# Editing an antibody Fv against a lactose-specific IIa component

The target is the PTS system lactose-specific IIa component from Clostridium thermobutyricum.

Target sequence: MEEVILNLMAHSGEAKSYAMEAINASKNNRFEKSEYLLQKANEELAYAQLSQSTLMQNEKNDSSLKISLLSVQAQDQLMTSMFLIDVAKELISLYLKIN

Starting Fv, numbered sequentially along each chain: VH: QVQLVQSGSELKKPGASVKVSCKASEYTFRGLILNWVKQAPGQGFEWMGWIIPSQGEPTYAQGFTGRFVFSLDTSVSTAYLQISSLKAEDTATYYCANQQEHALAYWGQGTTVTVSS VL: DVVMTQTPPSLPVNPGEPASISCRSSQSLLNDRGKIDLHWYLQKPGQSPQLLIYKVSNRASGVPDRFSGSGSGTDFTLKISWVEAEDVGVYFCSQRLTRQRTFGGGTKLEIK

A model of the two together, with the target as the first chain:
């Protein structure tokens, strides 16, 4: 349980980090590097989503489980990482167009 | 642990289209990172790109950005590779593979597409 | 693209003897996170590939401990402590340093 939550948070954090690095690379006209970093962000997001699926399956199997503050924080990290990746895609597209 | 079952081999004429399917176990589909890989006869492998079922947007390798389309049908836990305007150079075995630890951990059995007149 | 060069292209070996396969990359595979995504696959005759070693030295599930991987930078090695008949096939290394995965040309391991 706790390991799954920690994995969810760790992969969400890496996804955010890669997304921000991808934006910075595009600001410096390194668009191939930016594309690679965005791919890495999406990979980390997929691993986080796998951890989320595991967490949701555990809650389904034990209907008496209460939502913990840590699990809510982990889900927030996942949602913010998804949003950041979407924004990163738009910003990178913008830098391509104005270059 | 994850099993990937691909559609059967196909014989096609130049200019035709083909759609290769890759069916995964239902319980793991959203957690997959499905890569497509080409192996021409007697040769090594070329990575074609991937599709992530939980995200839906495909990524194509350089050289596979035109006639090649990756798609999903999540209701049947199946990914597809469609190749349009088939050429003789498309003759190959095509694999779907699930990525784990950044490696291609589990591979389908392959689908051989033969393009001849 | 990162070019992966395997040697030897063919490796005949007696059963029970060791084997060593080399994989060399055109540039260092050490990424900005200090990790190396260098992997080894085996394609047995008439079969699809199977993962043997991931991230240089980690054995995939079900892979016997007679298989080991090592290396850093640009030079990587797959070792088989003693070869068995079931080890016959073509061995491939693969990397993901950039957006494009690339594969070595393969090493065909054969029993003498």

Every complex described here is a computed model, and every binding outcome is predicted from such models rather than measured.

## CDR-L1 and CDR-H1

The first variant combines VL D32S and VL R33G. VL D32 forms a salt bridge with target K33, while VL R33 pairs with target E14 and E21, hydrogen bonds to S17 and rests against Y18. Predicted affinity decreases sharply, and the starting design is kept. The variant cannot be placed reliably on the target, but the loss of complementary charges is a plausible cause.

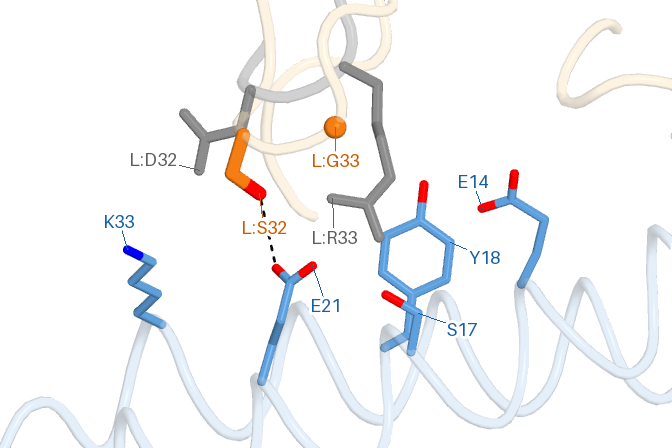
VL R33G and VL D32S near target E14, S17, Y18, E21 and K33, with old side chains gray, new ones orange and target residues blue. Here and below, any dashes link polar atoms that lie close in one sampled model; the text follows the consensus of the predictions, so the two can differ.

The next variant pairs VL R33Y with VH G31V, at a glycine that only grazes target L50. Again there is a large decrease in predicted affinity. The modeled position is too uncertain to read contacts from. Tyrosine offers bulk without a positive charge for the target's glutamates, though the valine may also contribute.

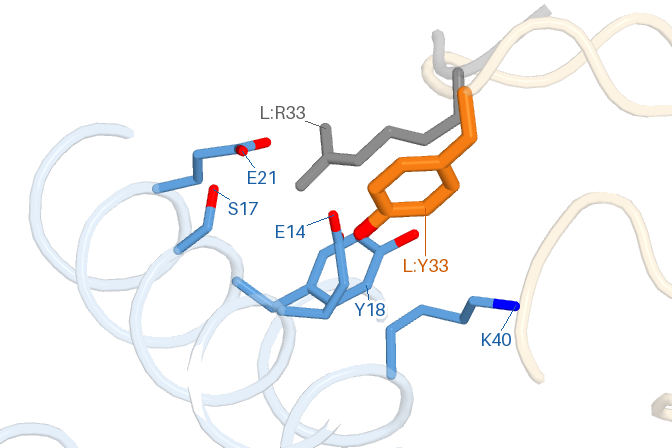
VL R33Y, overlaid on the earlier design's pose, with target E14, S17, Y18, E21 and K40.

## The CDR3 loops and their neighbors

VH T28P and VL R96Y come together. VH T28 has no stable target contact, whereas VL R96 hydrogen bonds to target Q39 and forms a salt bridge with E43. Predicted affinity increases, and both edits are carried forward. VL Y96 keeps the bond to target Q39 and lies against E43, VH P28 brushes target S53, and VL R99 gains a backbone hydrogen bond to target Q39. Aromatic packing or a stiffer loop could explain the gain, but neither edit is isolated.

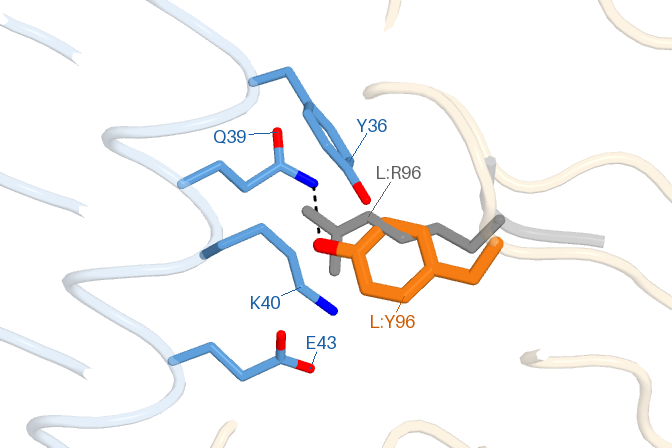
VL R96Y beside target Y36, Q39, K40 and E43.

VH E101I and VL T98N replace residues that lightly touch target Y47 and Y36, respectively. Against the best design so far, predicted affinity decreases greatly. No reliable placement emerges, and the faint original contacts do not explain so large a loss.

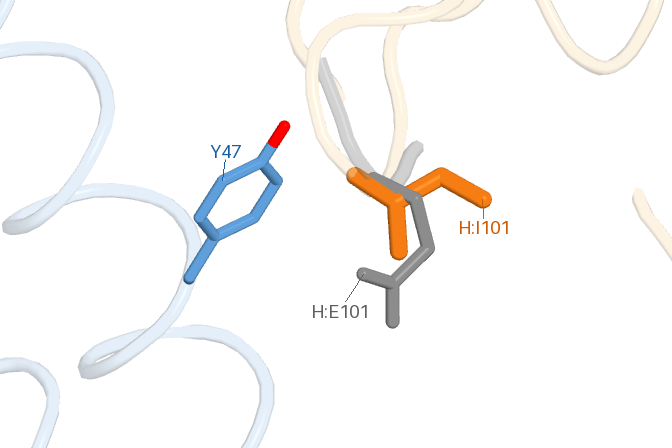
VH E101I, overlaid on the earlier design's pose, with target Y47.

Another variant joins VH Y27R, at a tyrosine lying against target L50, with VL R33A, at the arginine that engages target E14, S17, Y18 and E21. The result is a steep decrease in predicted affinity. VH R27 still meets target L50, but VL A33 makes no lasting contact, so the missing arginine is the likelier cause.

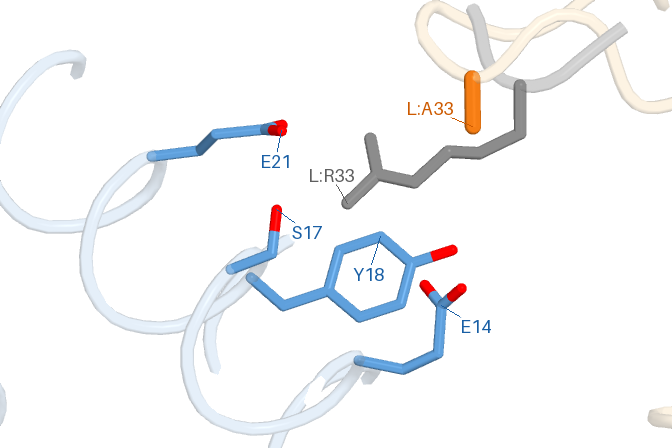
VL R33A opposite target E14, S17, Y18 and E21.

## CDR-H3 and CDR-H2

VH Q100E, VH H102Y and VL K35N are tried together. VH Q100 grazes target Y47, and VL K35 has no regular partner. VH H102 sits against target E43 and Y47, with a backbone hydrogen bond to the latter. Predicted affinity is about the same, so the edits are not kept. VH Y102 adds packing with target K40 and E44 and a hydrogen bond to E44, while contacts at the other edited positions are unchanged. A broader contact surface need not bring a predicted gain.

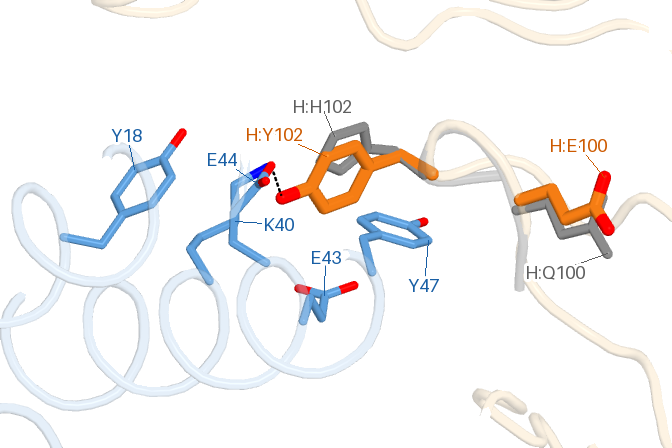
VH H102Y and VH Q100E with target Y18, K40, E43, E44 and Y47.

The following variant carries VH Q55S, VH E57L and VH H102A. VH Q55 lies against target N42 and L45 and hydrogen bonds to the N42 backbone, VH E57 has no stable contact, and VH H102 covers target E43 and Y47. Predicted affinity decreases. VH S55 only skims target N42, VH L57 brushes target K89, and VH A102 retains just the backbone bond to target Y47. VH Q99 also loses its bond to that tyrosine. The shorter side chains probably give up useful packing, although their shares cannot be separated.

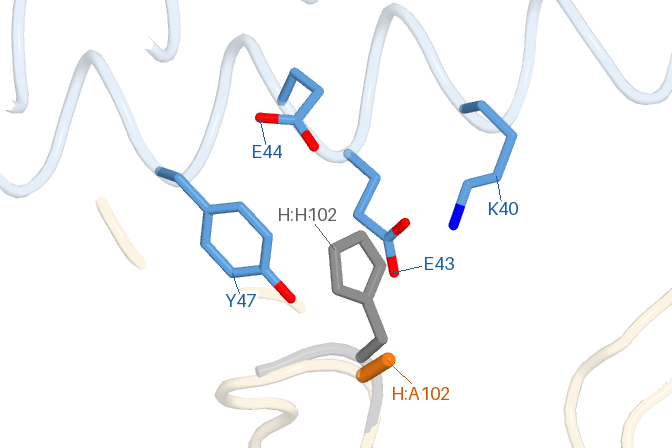
VH H102A facing target K40, E43, E44 and Y47.

VH S54A, made alone, replaces a serine that hydrogen bonds to target Q49. Predicted affinity increases, and the edit joins the best design so far. The alanine rests against target Q49, which now hydrogen bonds to VH Q55, although VH Q55 gives up its packing with target N42. A small nonpolar side chain may suit this spot because its neighbor can supply the polar partner.

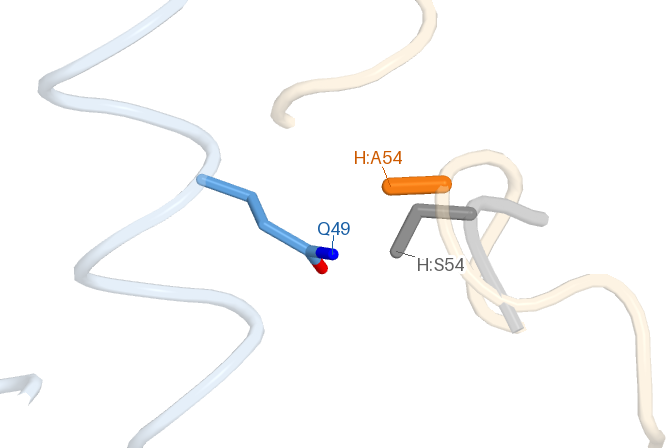
VH S54A next to target Q49.

VH H102Y now appears by itself, replacing a histidine that contacts target Y47 through packing and a backbone hydrogen bond. There is little change in predicted affinity, and histidine stays. The tyrosine preserves those contacts, reaches target K40 and E43, and hydrogen bonds to E44, while VH E101 gains a backbone bond to target Y47. The cost of stripping water from charged groups may offset these additions.

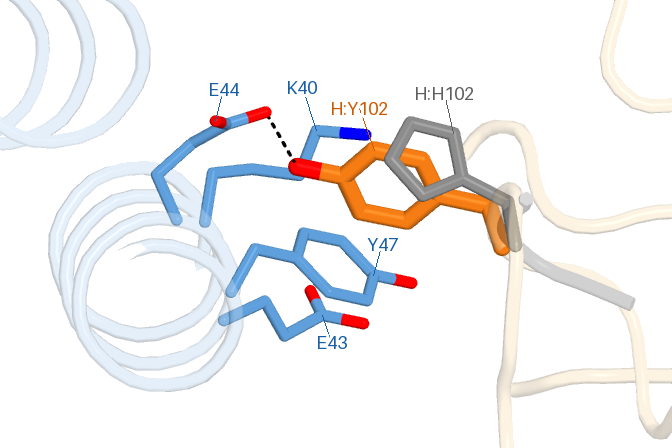
VH H102Y with target K40, E43, E44 and Y47.

The next variant combines VH H102Y with VH E57K and VL L97H. Beforehand, VH H102 contacts target Y47, VH E57 forms a salt bridge with target K89 in the current model, and VL L97 grazes target Y36. Predicted affinity increases, and all three edits are carried forward.

VH Y102 spreads across target K40, E43, E44 and Y47, with the same hydrogen bonds as when tried alone. VL H97 makes a backbone hydrogen bond to target Y36, and VH K57 has no stable partner. Target E43 also gains packing from VH I33 and a hydrogen bond from VH W50. Since the tyrosine alone is neutral, the gain probably depends on one or both of the other edits, perhaps acting with it.

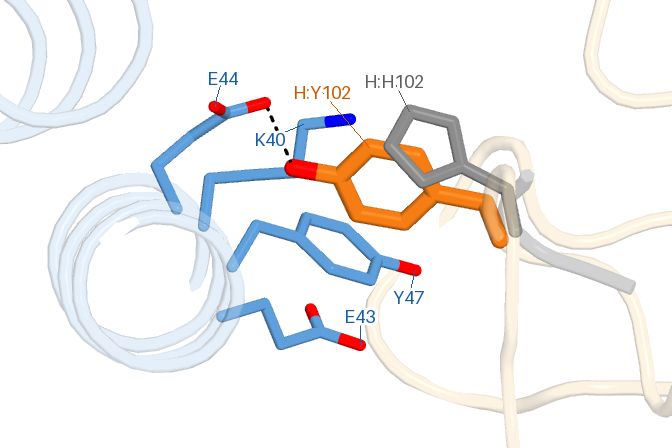
VH H102Y in the combined variant, with target K40, E43, E44 and Y47.

VH Y102R then replaces the ring spanning target K40, E43, E44 and Y47. A decrease in predicted affinity follows. The arginine forms a salt bridge with target E43 but brings its positive charge close to K40, and the hydrogen bonds from VH W50 to target E43 and from VH Q99 to target Y47 disappear. Repulsion and lost contacts likely outweigh the new ion pair.

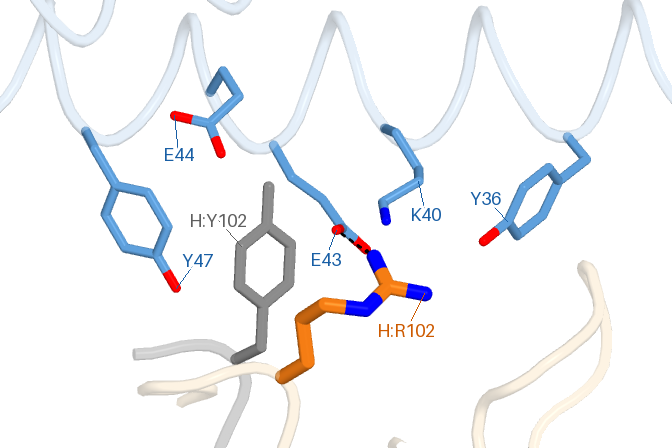
VH Y102R among target Y36, K40, E43, E44 and Y47.

VH E101D shortens a residue whose backbone hydrogen bonds to target Y47. Predicted affinity holds roughly steady, and glutamate is retained. Aspartate preserves both the bond and the negative charge, which may be why it is tolerated.

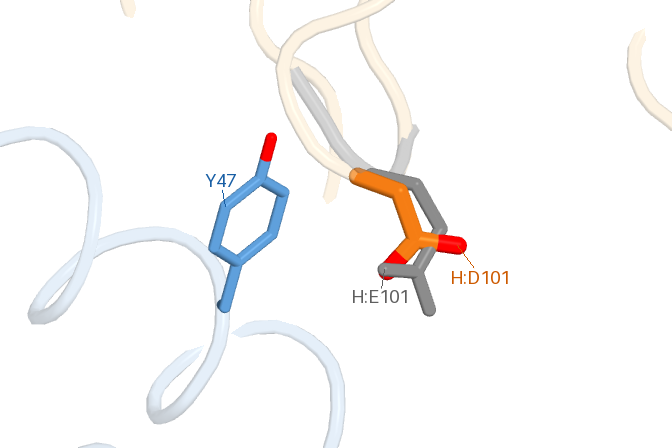
VH E101D beside target Y47.

## The loops around target E43 and Y36

VH T59N and VH Q99I are made together. VH T59 lightly touches target Q39, and VH Q99 hydrogen bonds to target E43 and Y47. Predicted affinity decreases. VH N59 has no consistent contact, VH I99 makes only a backbone bond to target Y47, and VH W50 loses its hold on target E43. Salt bridges gained by VL D32 and VL D37 do not compensate. A likely reason is that isoleucine cannot replace the glutamine's polar amide.

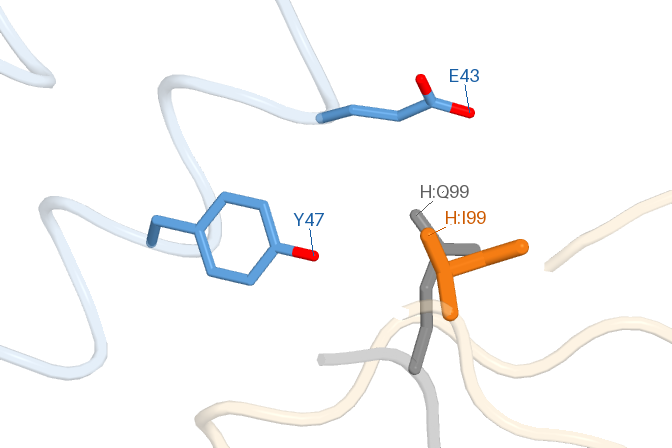
VH Q99I with target E43 and Y47.

Another variant carries VH R30P, VL R33Y and VL Y96K. VH R30 skims target Q49 and S53, VL R33 engages target E14, S17, Y18 and E21, and VL Y96 now hydrogen bonds to target Q39 and E43. Predicted affinity decreases markedly. VH P30 still grazes target S53, VL Y33 lies against target Y18, E21 and L37 without salt bridges, and VL K96 trades the tyrosine's contacts for a salt bridge with target E43. The loss fits a need for VL R33, though the other edits may add to it.

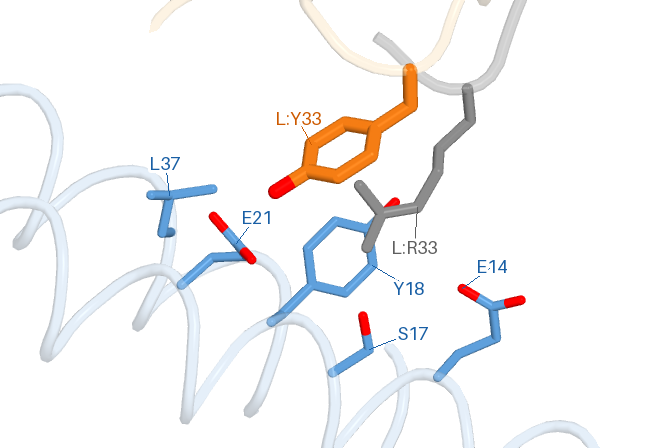
VL R33Y against target E14, S17, Y18, E21 and L37.

VL H97F changes only the histidine whose backbone bonds to target Y36. This brings a large decrease in predicted affinity. Phenylalanine scarcely reaches target Y36, and both that bond and the one from VH W50 to target E43 are lost. Histidine may support a favorable loop shape better than nonpolar phenylalanine or the earlier leucine, but the contacts do not fully explain the size of the effect.

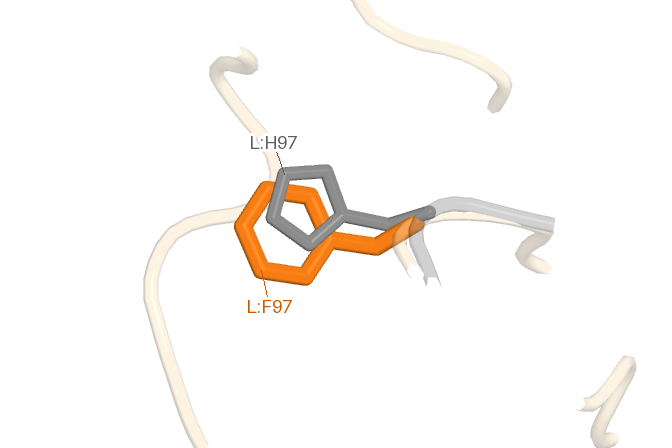
VL H97F, with no target residue close enough to be drawn.

VH Q99F puts an aromatic ring in place of the amide that bonds to target E43 and Y47. Relative to the best design so far, predicted affinity decreases. The ring rests against target E43 without those hydrogen bonds, and VH W50 and VH E101 lose theirs to the same target residues. As with isoleucine, a nonpolar side chain seems to disrupt a polar network.

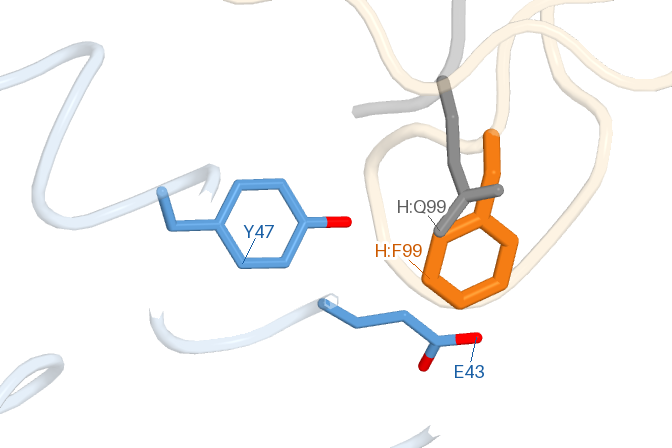
VH Q99F near target E43 and Y47.

## The whole interface

The best design overall carries VH T28P, S54A, E57K and H102Y, together with VL R96Y and L97H. Its predicted affinity is far higher than that of the starting design, and its interface is modeled with confidence.

Final sequence: VH: QVQLVQSGSELKKPGASVKVSCKASEYPFRGLILNWVKQAPGQGFEWMGWIIPAQGKPTYAQGFTGRFVFSLDTSVSTAYLQISSLKAEDTATYYCANQQEYALAYWGQGTTVTVSS VL: DVVMTQTPPSLPVNPGEPASISCRSSQSLLNDRGKIDLHWYLQKPGQSPQLLIYKVSNRASGVPDRFSGSGSGTDFTLKISWVEAEDVGVYFCSQYHTRQRTFGGGTKLEIK

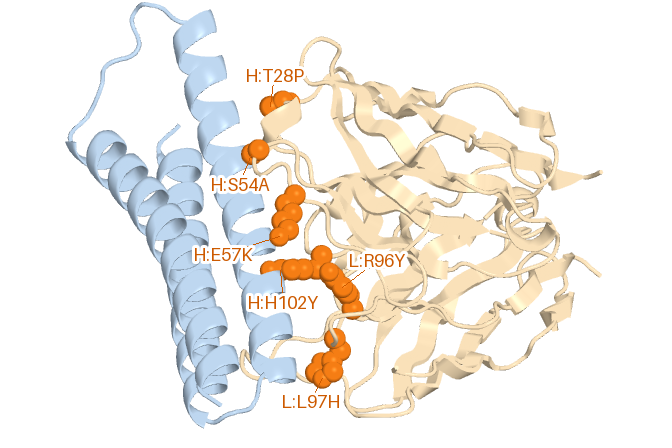
The final complex, with the target pale blue, the binder pale orange and side chains that differ from the start as orange spheres.

The predictions favor arginine at VL 33, facing target E14 and E21. Every variant replacing it fares far worse, although each includes other edits. Around target E43 and Y47, they favor hydrogen bonding from VH Q99, surrounded by VH I33 and by rings that can both pack and bond: VH W50, VH Y102 and VL Y96. Histidine does about as well as tyrosine at VH 102 when compared directly.

Beside target Q49, the models prefer a small alanine at VH 54, with VH Q55 providing the hydrogen bond. Near target Y36 they favor histidine at VL 97, and the final design keeps VL R99 paired with target E35.

The changes to avoid, on these predictions, are removing the charge at VL 33, making VH 99 nonpolar, placing arginine at VH 102 beside target K40, and putting phenylalanine at VL 97. Shortening VH 55 and VH 102 together, or combining VH E101I with VL T98N, also looks unfavorable, though the individual causes remain unresolved.